Fitting a nanobody to a STAS-like domain

A surface that mixes hydrocarbon with charged and polar groups poses a double problem: a binder must cover the oily parts while leaving the polar ones a partner, whether protein or water. The site considered here, formed by helices and a strand of a STAS-like domain-containing protein from Limosilactobacillus, is such a surface. None of these binders has been made or assayed; all structures and binding effects are predictions.

The target sequence is: MKKIIVKDLIKSDSATSPEKAEPLYNALVESVNNEEKVSVDFSNLVTITTAFFNSSIGKLYSTYSADTLNKFIKLDGKTLTTLQFDKLKLVMQNAKSKLSENDIQEEID

The starting nanobody (VHH) is: QVQLQESGGGLVQPGGSLRLSCAASGSSISGFFMGWYRQPPGKQREWVATILPIDAENYADSVKGRFAISRDNAKNTVYLQMNDLKPEDTAVYYCNAGLGSINSWGQGTQVTVSS

Folding the sequences together gives this model.
């Protein structure tokens, strides 16, 4: 399983902006499209914002089903602090709620 | 509407292990935020572990290193592997499924850790 170390990928310990999230988002899209399993390691980040999580992780739900993402992407929650994990959870809740109320209803017959 | 059924509870000695299962029906759990909570005797229900979509997991400090949450989407089931059990782990354990405004609970399974 391929491993992405976020700090190394973004070359910073501050995961704070959509621009910094873009390398992670693109790497995850590439892995999913190539059907390659990938693990994401969030170790040694001083700051991670909801903007970063939304633009790297939350954005994936606009293109891929939860089943597809679960098949190829593993987020290593042990590498997140509790506060960082709660930010990720909030971002995923917002992304899932919008998708399930509008688009999934029409596609799931 | 997702329905949840816990199983695997029982009486176990300190230091022992149990594996709890939470079988879901009515919906696929793959997009759900799945978790385990417990209610010790005479206390409020407390969080134990959560597993997000894309399998990010987190644990309460009191169980970290001893408990492991996992999911098997093909079996529509969530597990809690409990190792090195202690008397303070005695509780009714509840499975929880969340997605947006959806918040579903099982009826619980009793775990008793006693010599």
């Amino acid at each position: 399983m391929k491993k992405i170390i976020v700090k190394d990928l973004i070359k910073s310990d501050s995961a704070t902006s959509p621009e910094k999230a873009e390398p992670l988002y693109n790497a995850l899209v590439e892995s999913v499209n190539n059907e390659e399993k990938v693990s994401v390691d969030f170790s040694n980040l001083v700051t991670i914002t909801t903007a970063f999580f939304n633009s790297s992780i939350g954005k994936l739900y606009s293109t891929y089903s939860a089943d597809t993402l679960n098949k190829f992407i593993k987020l290593d929650g042990k590498t997140l602090t509790t506060l960082q994990f709660d930010k990720l959870k909030l971002v995923m809740q917002n992304a899932k709620s919008k998708l399930s109320e509008n688009d999934i209803q029409e596609e799931i017959d | 509407q997702v329905q949840l059924q816990e199983s695997g509870g029982g009486l176990v000695q300190p230091g022992g292990s149990l594996r709890l299962s939470c079988a879901a029906s009515g919906s696929s759990i793959s997009g759900f935020f799945m978790g385990w909570y417990r209610q010790p005797p005479g206390k409020q229900r407390e969080w134990v572990a959560t597993i997000l979509p894309i399998d990010a997991e987190n644990y309460a400090d009191s169980v970290k290193g001893r408990f492991a949450i996992s999911r098997d989407n093909a079996k529509n089931t969530v597990y809690l592997q409990m190792n090195d059990l202690k008397p303070e782990d005695t509780a009714v354990y509840y499975c929880n499924a969340g997605l947006g405004s959806i918040n579903s609970w099982g009826q619980g399974t009793q775990v008793t850790v006693s010599s």

Residues are numbered sequentially along each chain, without an antibody numbering scheme. Each round makes a mutation in the parent, the best nanobody so far, and compares the two.

Round 1 makes Asn58Tyr in the binding loop CDR2, where the asparagine rests against Phe85 on a target helix. The variant is predicted to bind less strongly than the parent. Tyr58 keeps the Phe85 contact and adds packing and hydrogen bonds with the target's Thr82, while the binder's Pro53 gains a backbone hydrogen bond to target Asn70. However, the backbone hydrogen bond between binder Ile54 and target Leu75 disappears, suggesting that the loop shifts at a cost to accommodate the ring.

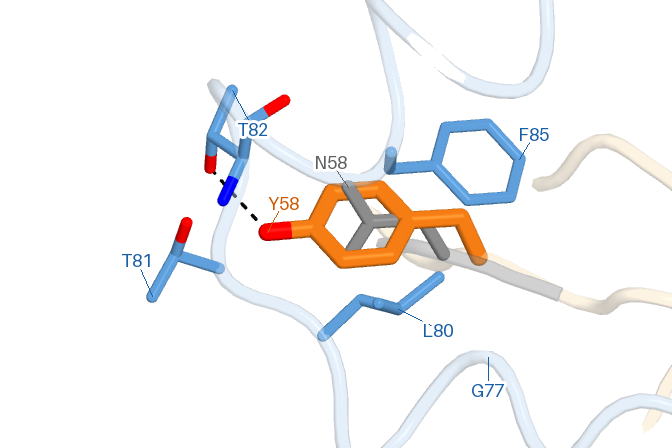
Asn58Tyr near Thr82 and Phe85, with the old side chain in gray, the new one in orange and the target's residues in blue. Throughout, dashed lines are the polar contacts of just the one model drawn; the text counts only contacts that most of the models share.

Round 2 places a larger ring beside the target's Phe85 with Asn58Trp. As a result, predicted affinity is lost. The variant cannot be placed on the target with confidence, so its contacts are unknown, but a second aromatic residue has brought no benefit here.

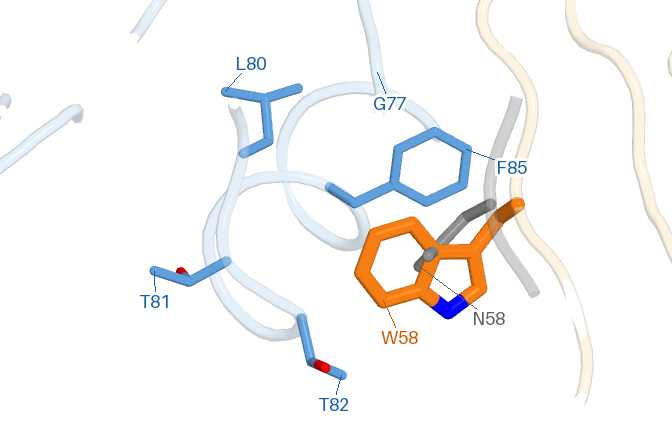
Asn58Trp near the target's Thr81, Thr82 and Phe85.

Round 3 turns to CDR1 with Phe33Leu, replacing a ring that lies against the target's Lys89, Met92 and Gln93. The mutation leaves predicted binding about where it was, and the parent is kept. Leu33 still touches Lys89 and Gln93 but no longer Met92, which implies that the aromatic ring is dispensable.

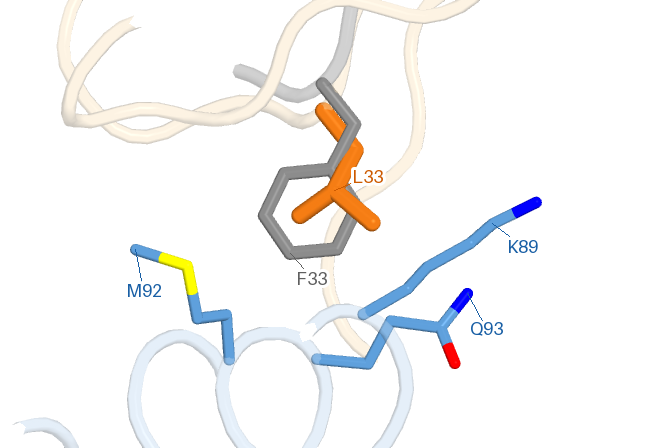
Phe33Leu beside the target's Lys89, Met92 and Gln93.

Round 4 introduces Ala56Leu in CDR2, where the alanine only grazes the target's Leu75, Gly77, Phe85 and Leu88. This variant is predicted to underperform the parent by a wide margin, and no reliable binding geometry emerges. Leucine suits such nonpolar neighbors chemically, so lack of room is the likelier difficulty.

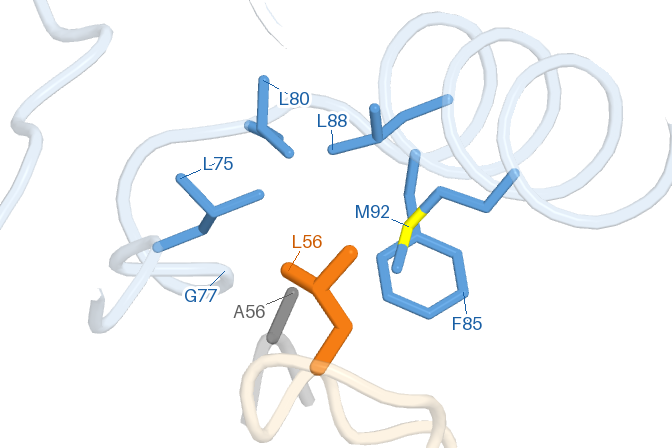
Ala56Leu among the target's Leu75, Gly77, Phe85 and Leu88.

Round 5 makes Ile54Asn. This CDR2 isoleucine nestles among the target's Tyr61, Leu69, Ile73, Leu75 and Met92, while its backbone hydrogen-bonds to Asn70 and to the strand backbone at Leu75. The variant is predicted to bind far less strongly than the parent, and its placement is uncertain. An amide in this oily pocket would probably give up its water without finding replacement partners.

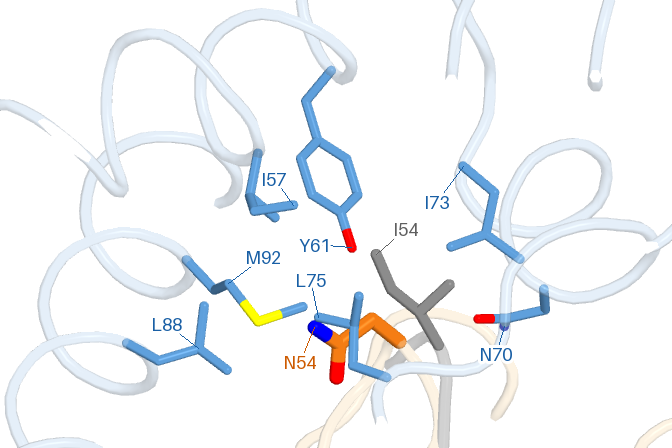
Ile54Asn, overlaid on the parent's pose, near the target's Tyr61, Ile73, Leu75 and Met92.

Round 6 returns to the alanine lightly touching the target's Leu75 and Phe85, with Ala56Trp. Much predicted affinity is lost, and the complex has no dependable model. If the space is too tight for leucine, a rigid indole is unlikely to fit.

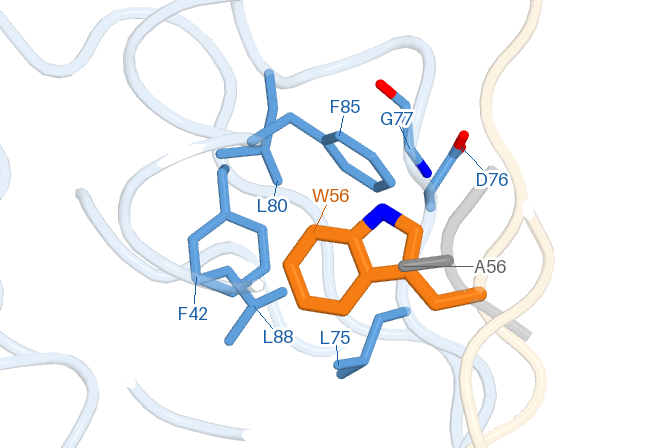
Ala56Trp near the target's Leu75, Gly77, Phe85 and Leu88.

Round 7, Ile54Ser, puts a small hydroxyl side chain where isoleucine meets the target's Tyr61, Ile73 and Leu75. The mutation shifts predicted binding sharply for the worse. No trustworthy contacts can be assigned, but serine would presumably leave most of the pocket empty.

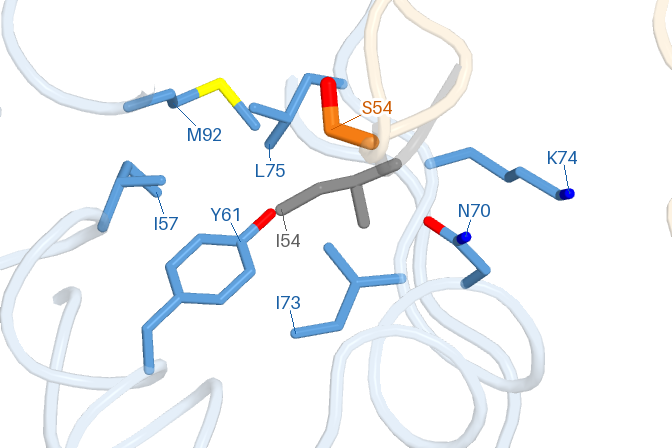
Ile54Ser, overlaid on the parent's pose, near the target's Tyr61, Ile73 and Leu75.

Round 8 tries Ile54Thr in the same target pocket, retaining isoleucine's branch at the beta carbon. Against the parent, the variant is predicted to fall far short, again without a settled position. Branching evidently cannot make up for a shorter, more polar side chain.

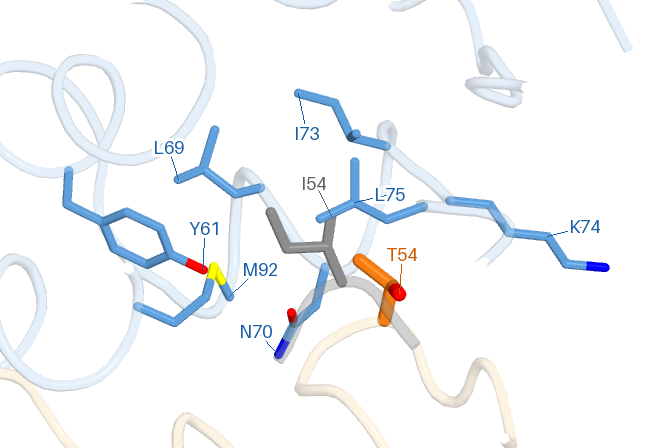
Ile54Thr among the target's Tyr61, Leu69, Ile73, Leu75 and Met92.

Round 9 exchanges the amide next to the target's Phe85 for a small hydrocarbon, with Asn58Val. The variant is expected to bind much less strongly than the parent, and no convincing complex is found. Since valine fares even worse than the rings, bulk alone cannot explain this position. Asparagine's polarity or backbone preferences may help to shape CDR2.

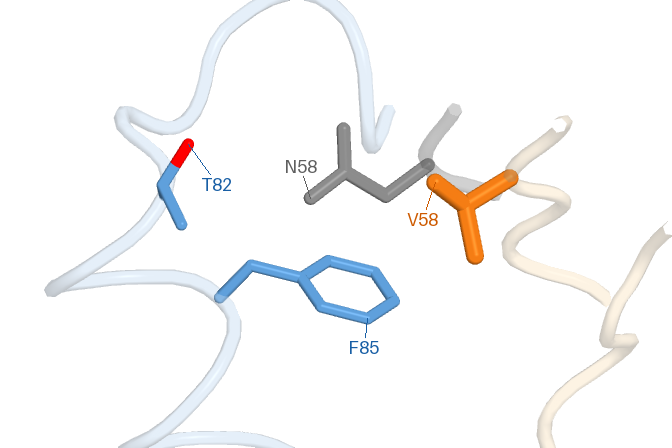
Asn58Val beside the target's Thr82 and Phe85.

Round 10, Ile54Glu, replaces the hydrocarbon held between the target's Tyr61, Leu75 and Met92 with a longer, charged side chain. The result is a large loss of predicted affinity. The binding geometry is unresolved, but burying a carboxylate without a countercharge is generally costly and probably is here.

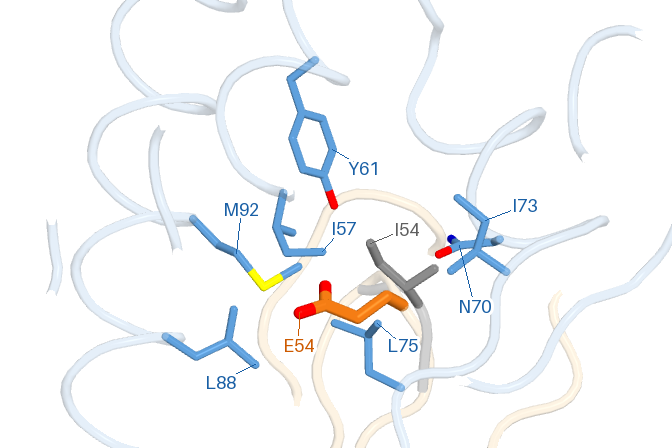
Ile54Glu, overlaid on the parent's pose, near the target's Tyr61, Leu75 and Met92.

Round 11 makes Leu52Met in CDR2, where leucine sits against a helical face formed by the target's Phe85, Leu88, Lys89 and Met92. The mutation shifts predicted binding unfavorably and leaves the placement in doubt. Both residues are nonpolar, so leucine's compact, branched shape may be what suits this face.

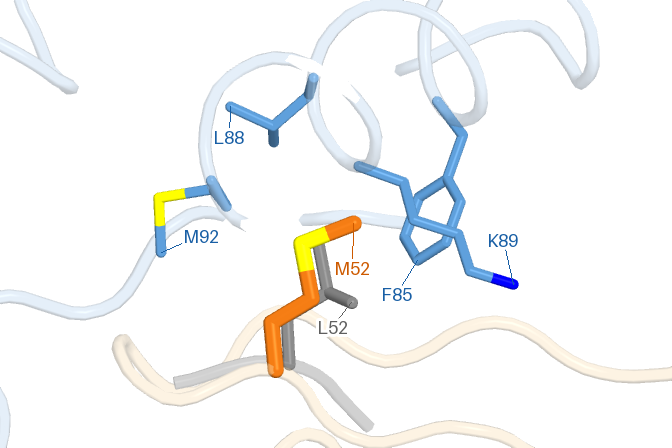
Leu52Met against the target's Phe85, Leu88, Lys89 and Met92.

Round 12 introduces Ser30Tyr in CDR1. The serine touches and hydrogen-bonds to the target's Asp67, and also makes a backbone hydrogen bond with Asn70. The variant is predicted to underperform the parent, and its contacts cannot be read reliably. Tyrosine carries its hydroxyl much farther out, plausibly beyond the position that Asp67 requires.

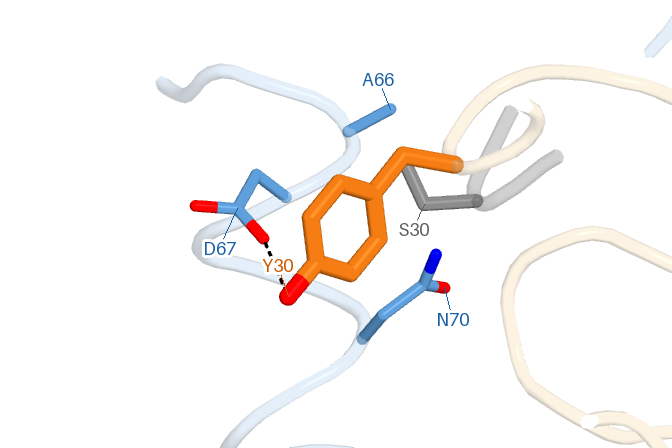
Ser30Tyr beside the target's Ala66, Asp67 and Asn70.

Round 13 revisits the leucine facing the target's Phe85, Leu88, Lys89 and Met92, with Leu52His. The variant is predicted to bind far less strongly than the parent, with no secure docking position. Histidine changes polarity as well as shape, which may explain why it costs more than methionine.

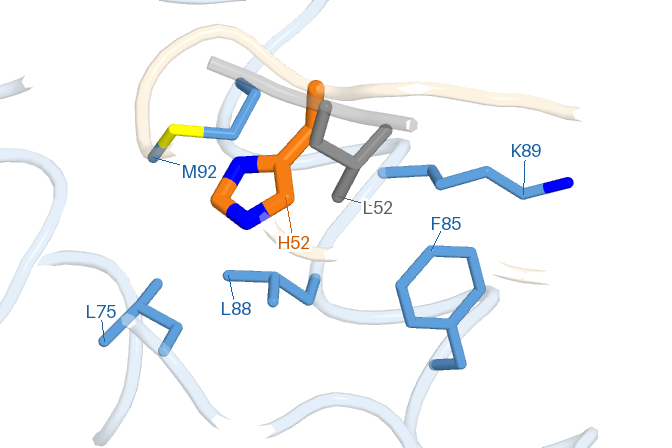
Leu52His against the target's Phe85, Leu88, Lys89 and Met92.

Round 14 makes Ala56Tyr, replacing the methyl group that brushes the target's Leu75, Gly77, Phe85 and Leu88. Predicted affinity drops steeply, and the modelled complex is unreliable. Leucine, tryptophan and tyrosine all point to the same inference: a lightly touching side chain need not have room to grow.

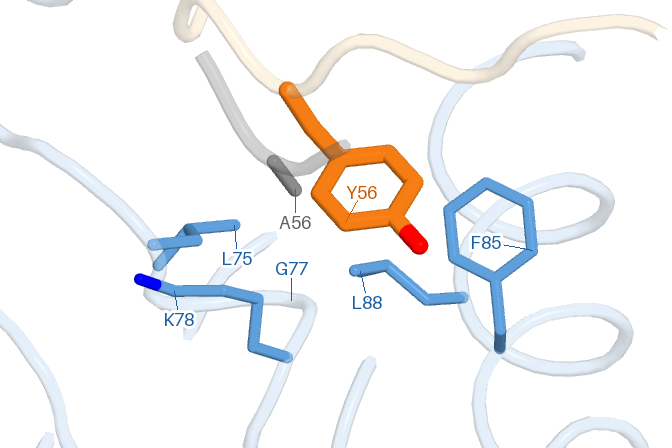
Ala56Tyr near the target's Leu75, Gly77 and Phe85.

Round 15 moves to CDR3 with Gly100Pro, at a glycine that has no steady contact with the target. The mutation leaves predicted binding essentially unchanged, so the parent stays. Pro100 skims the target's Gln93 and Ser97, while the binder's Leu99 loses contact with target Lys96. These small changes may simply cancel.

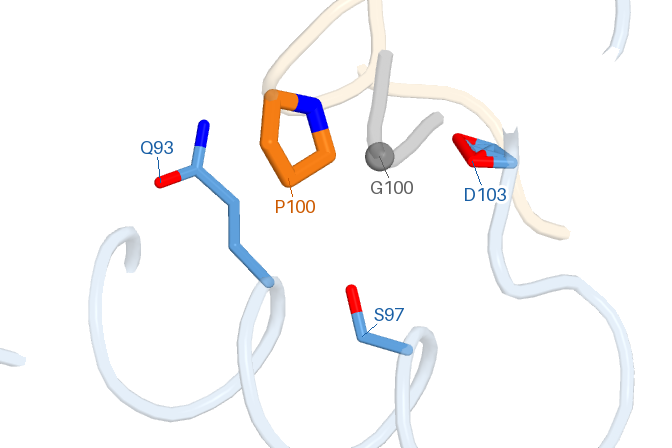
Gly100Pro near the target's Gln93 and Ser97.

Round 16, Phe33Asn, substitutes an amide for the ring lying on the target's Lys89, Met92 and Gln93. The variant is predicted to outperform the parent by a wide margin and becomes the new parent. Asn33 hydrogen-bonds to Gln93 and to the backbone of Lys89. Elsewhere, the binder's Gly100 gains a backbone-to-backbone hydrogen bond with Gln93, and its Ser30 and Thr50 now touch the target's Ala66 and Lys89, respectively. Contacts from binder Ile54 to target Met92 and from binder Leu99 to target Lys96 are lost. The amide probably satisfies polar groups that phenylalanine and leucine could only cover.

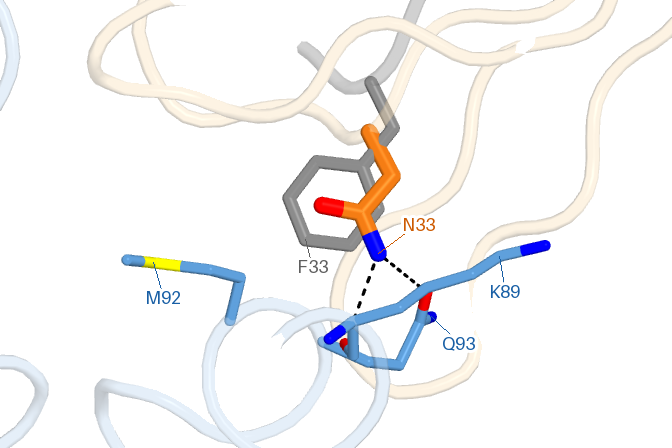
Phe33Asn beside the target's Lys89, Met92 and Gln93.

Round 17 makes Asn33Gly, removing the side chain bonded to the target's Lys89 and Gln93. The variant is predicted to bind far less strongly than the new parent, so Asn33 is retained. Gly33 makes no lasting contact, and CDR2 rearranges: the salt bridge to target Lys74 passes from Asp55 to Glu57, and Ile54 regains the target's Met92 but loses its backbone bond to Leu75. This suggests that asparagine helps through its own hydrogen bonds, beyond merely being smaller than phenylalanine.

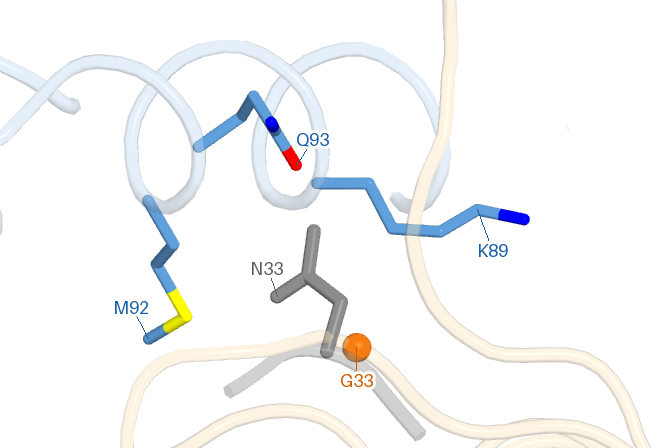
Asn33Gly beside the target's Lys89, Met92 and Gln93.

Round 18 introduces Ile54Met into the Asn33 parent, whose isoleucine contacts the target's Tyr61, Ile73, Lys74 and Leu75. The result is a large gain in predicted affinity, and the mutation is kept. Met54 gives up Lys74 but reaches Leu69 and Met92, preserving the other packing and the backbone bonds to Asn70 and Leu75. Unlike the polar replacements, a long, flexible, nonpolar chain can plausibly adapt to the pocket and fill it. Isoleucine touched these same residues in the starting design, however, so contacts alone do not fully explain the gain.

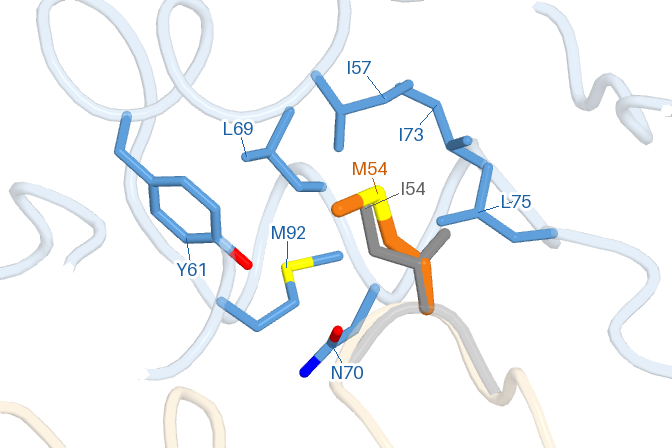
Ile54Met among the target's Tyr61, Leu69, Ile73, Leu75 and Met92.

The best design overall combines Phe33Asn and Ile54Met. Its interface is modelled with confidence, and it is predicted to bind far better than the starting nanobody.

Its sequence is: QVQLQESGGGLVQPGGSLRLSCAASGSSISGFNMGWYRQPPGKQREWVATILPMDAENYADSVKGRFAISRDNAKNTVYLQMNDLKPEDTAVYYCNAGLGSINSWGQGTQVTVSS

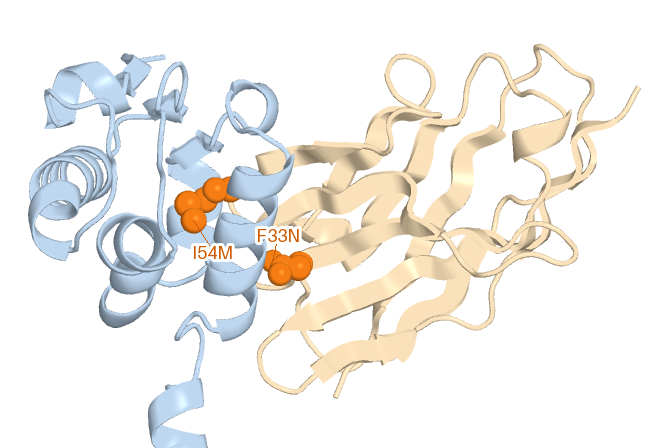
The final complex, with the target in pale blue, the binder in pale orange and the mutated side chains, Asn33 and Met54, as orange spheres.

For this target, the predictions favor a closely fitted, nonpolar CDR2 core with polar partners around it. Binder position 54 wants a sizable hydrophobic side chain, with methionine the best tried, in the pocket formed by the target's Tyr61, Leu69, Ile73, Leu75 and Met92, and with its backbone bonded to Asn70 and Leu75. Position 52 favors leucine against the target's helix, and position 56 a residue as small as alanine. Around this core, the binder's Asn33 pairs with target Gln93 and the Lys89 backbone, Ser30 with target Asp67, and Asp55 with target Lys74, while Asn58 is best left beside target Phe85. The predictions disfavor polar or charged residues at 54, methionine or histidine at 52, bulk at 30 and 56, rings or valine at 58, and removal of the amide at 33.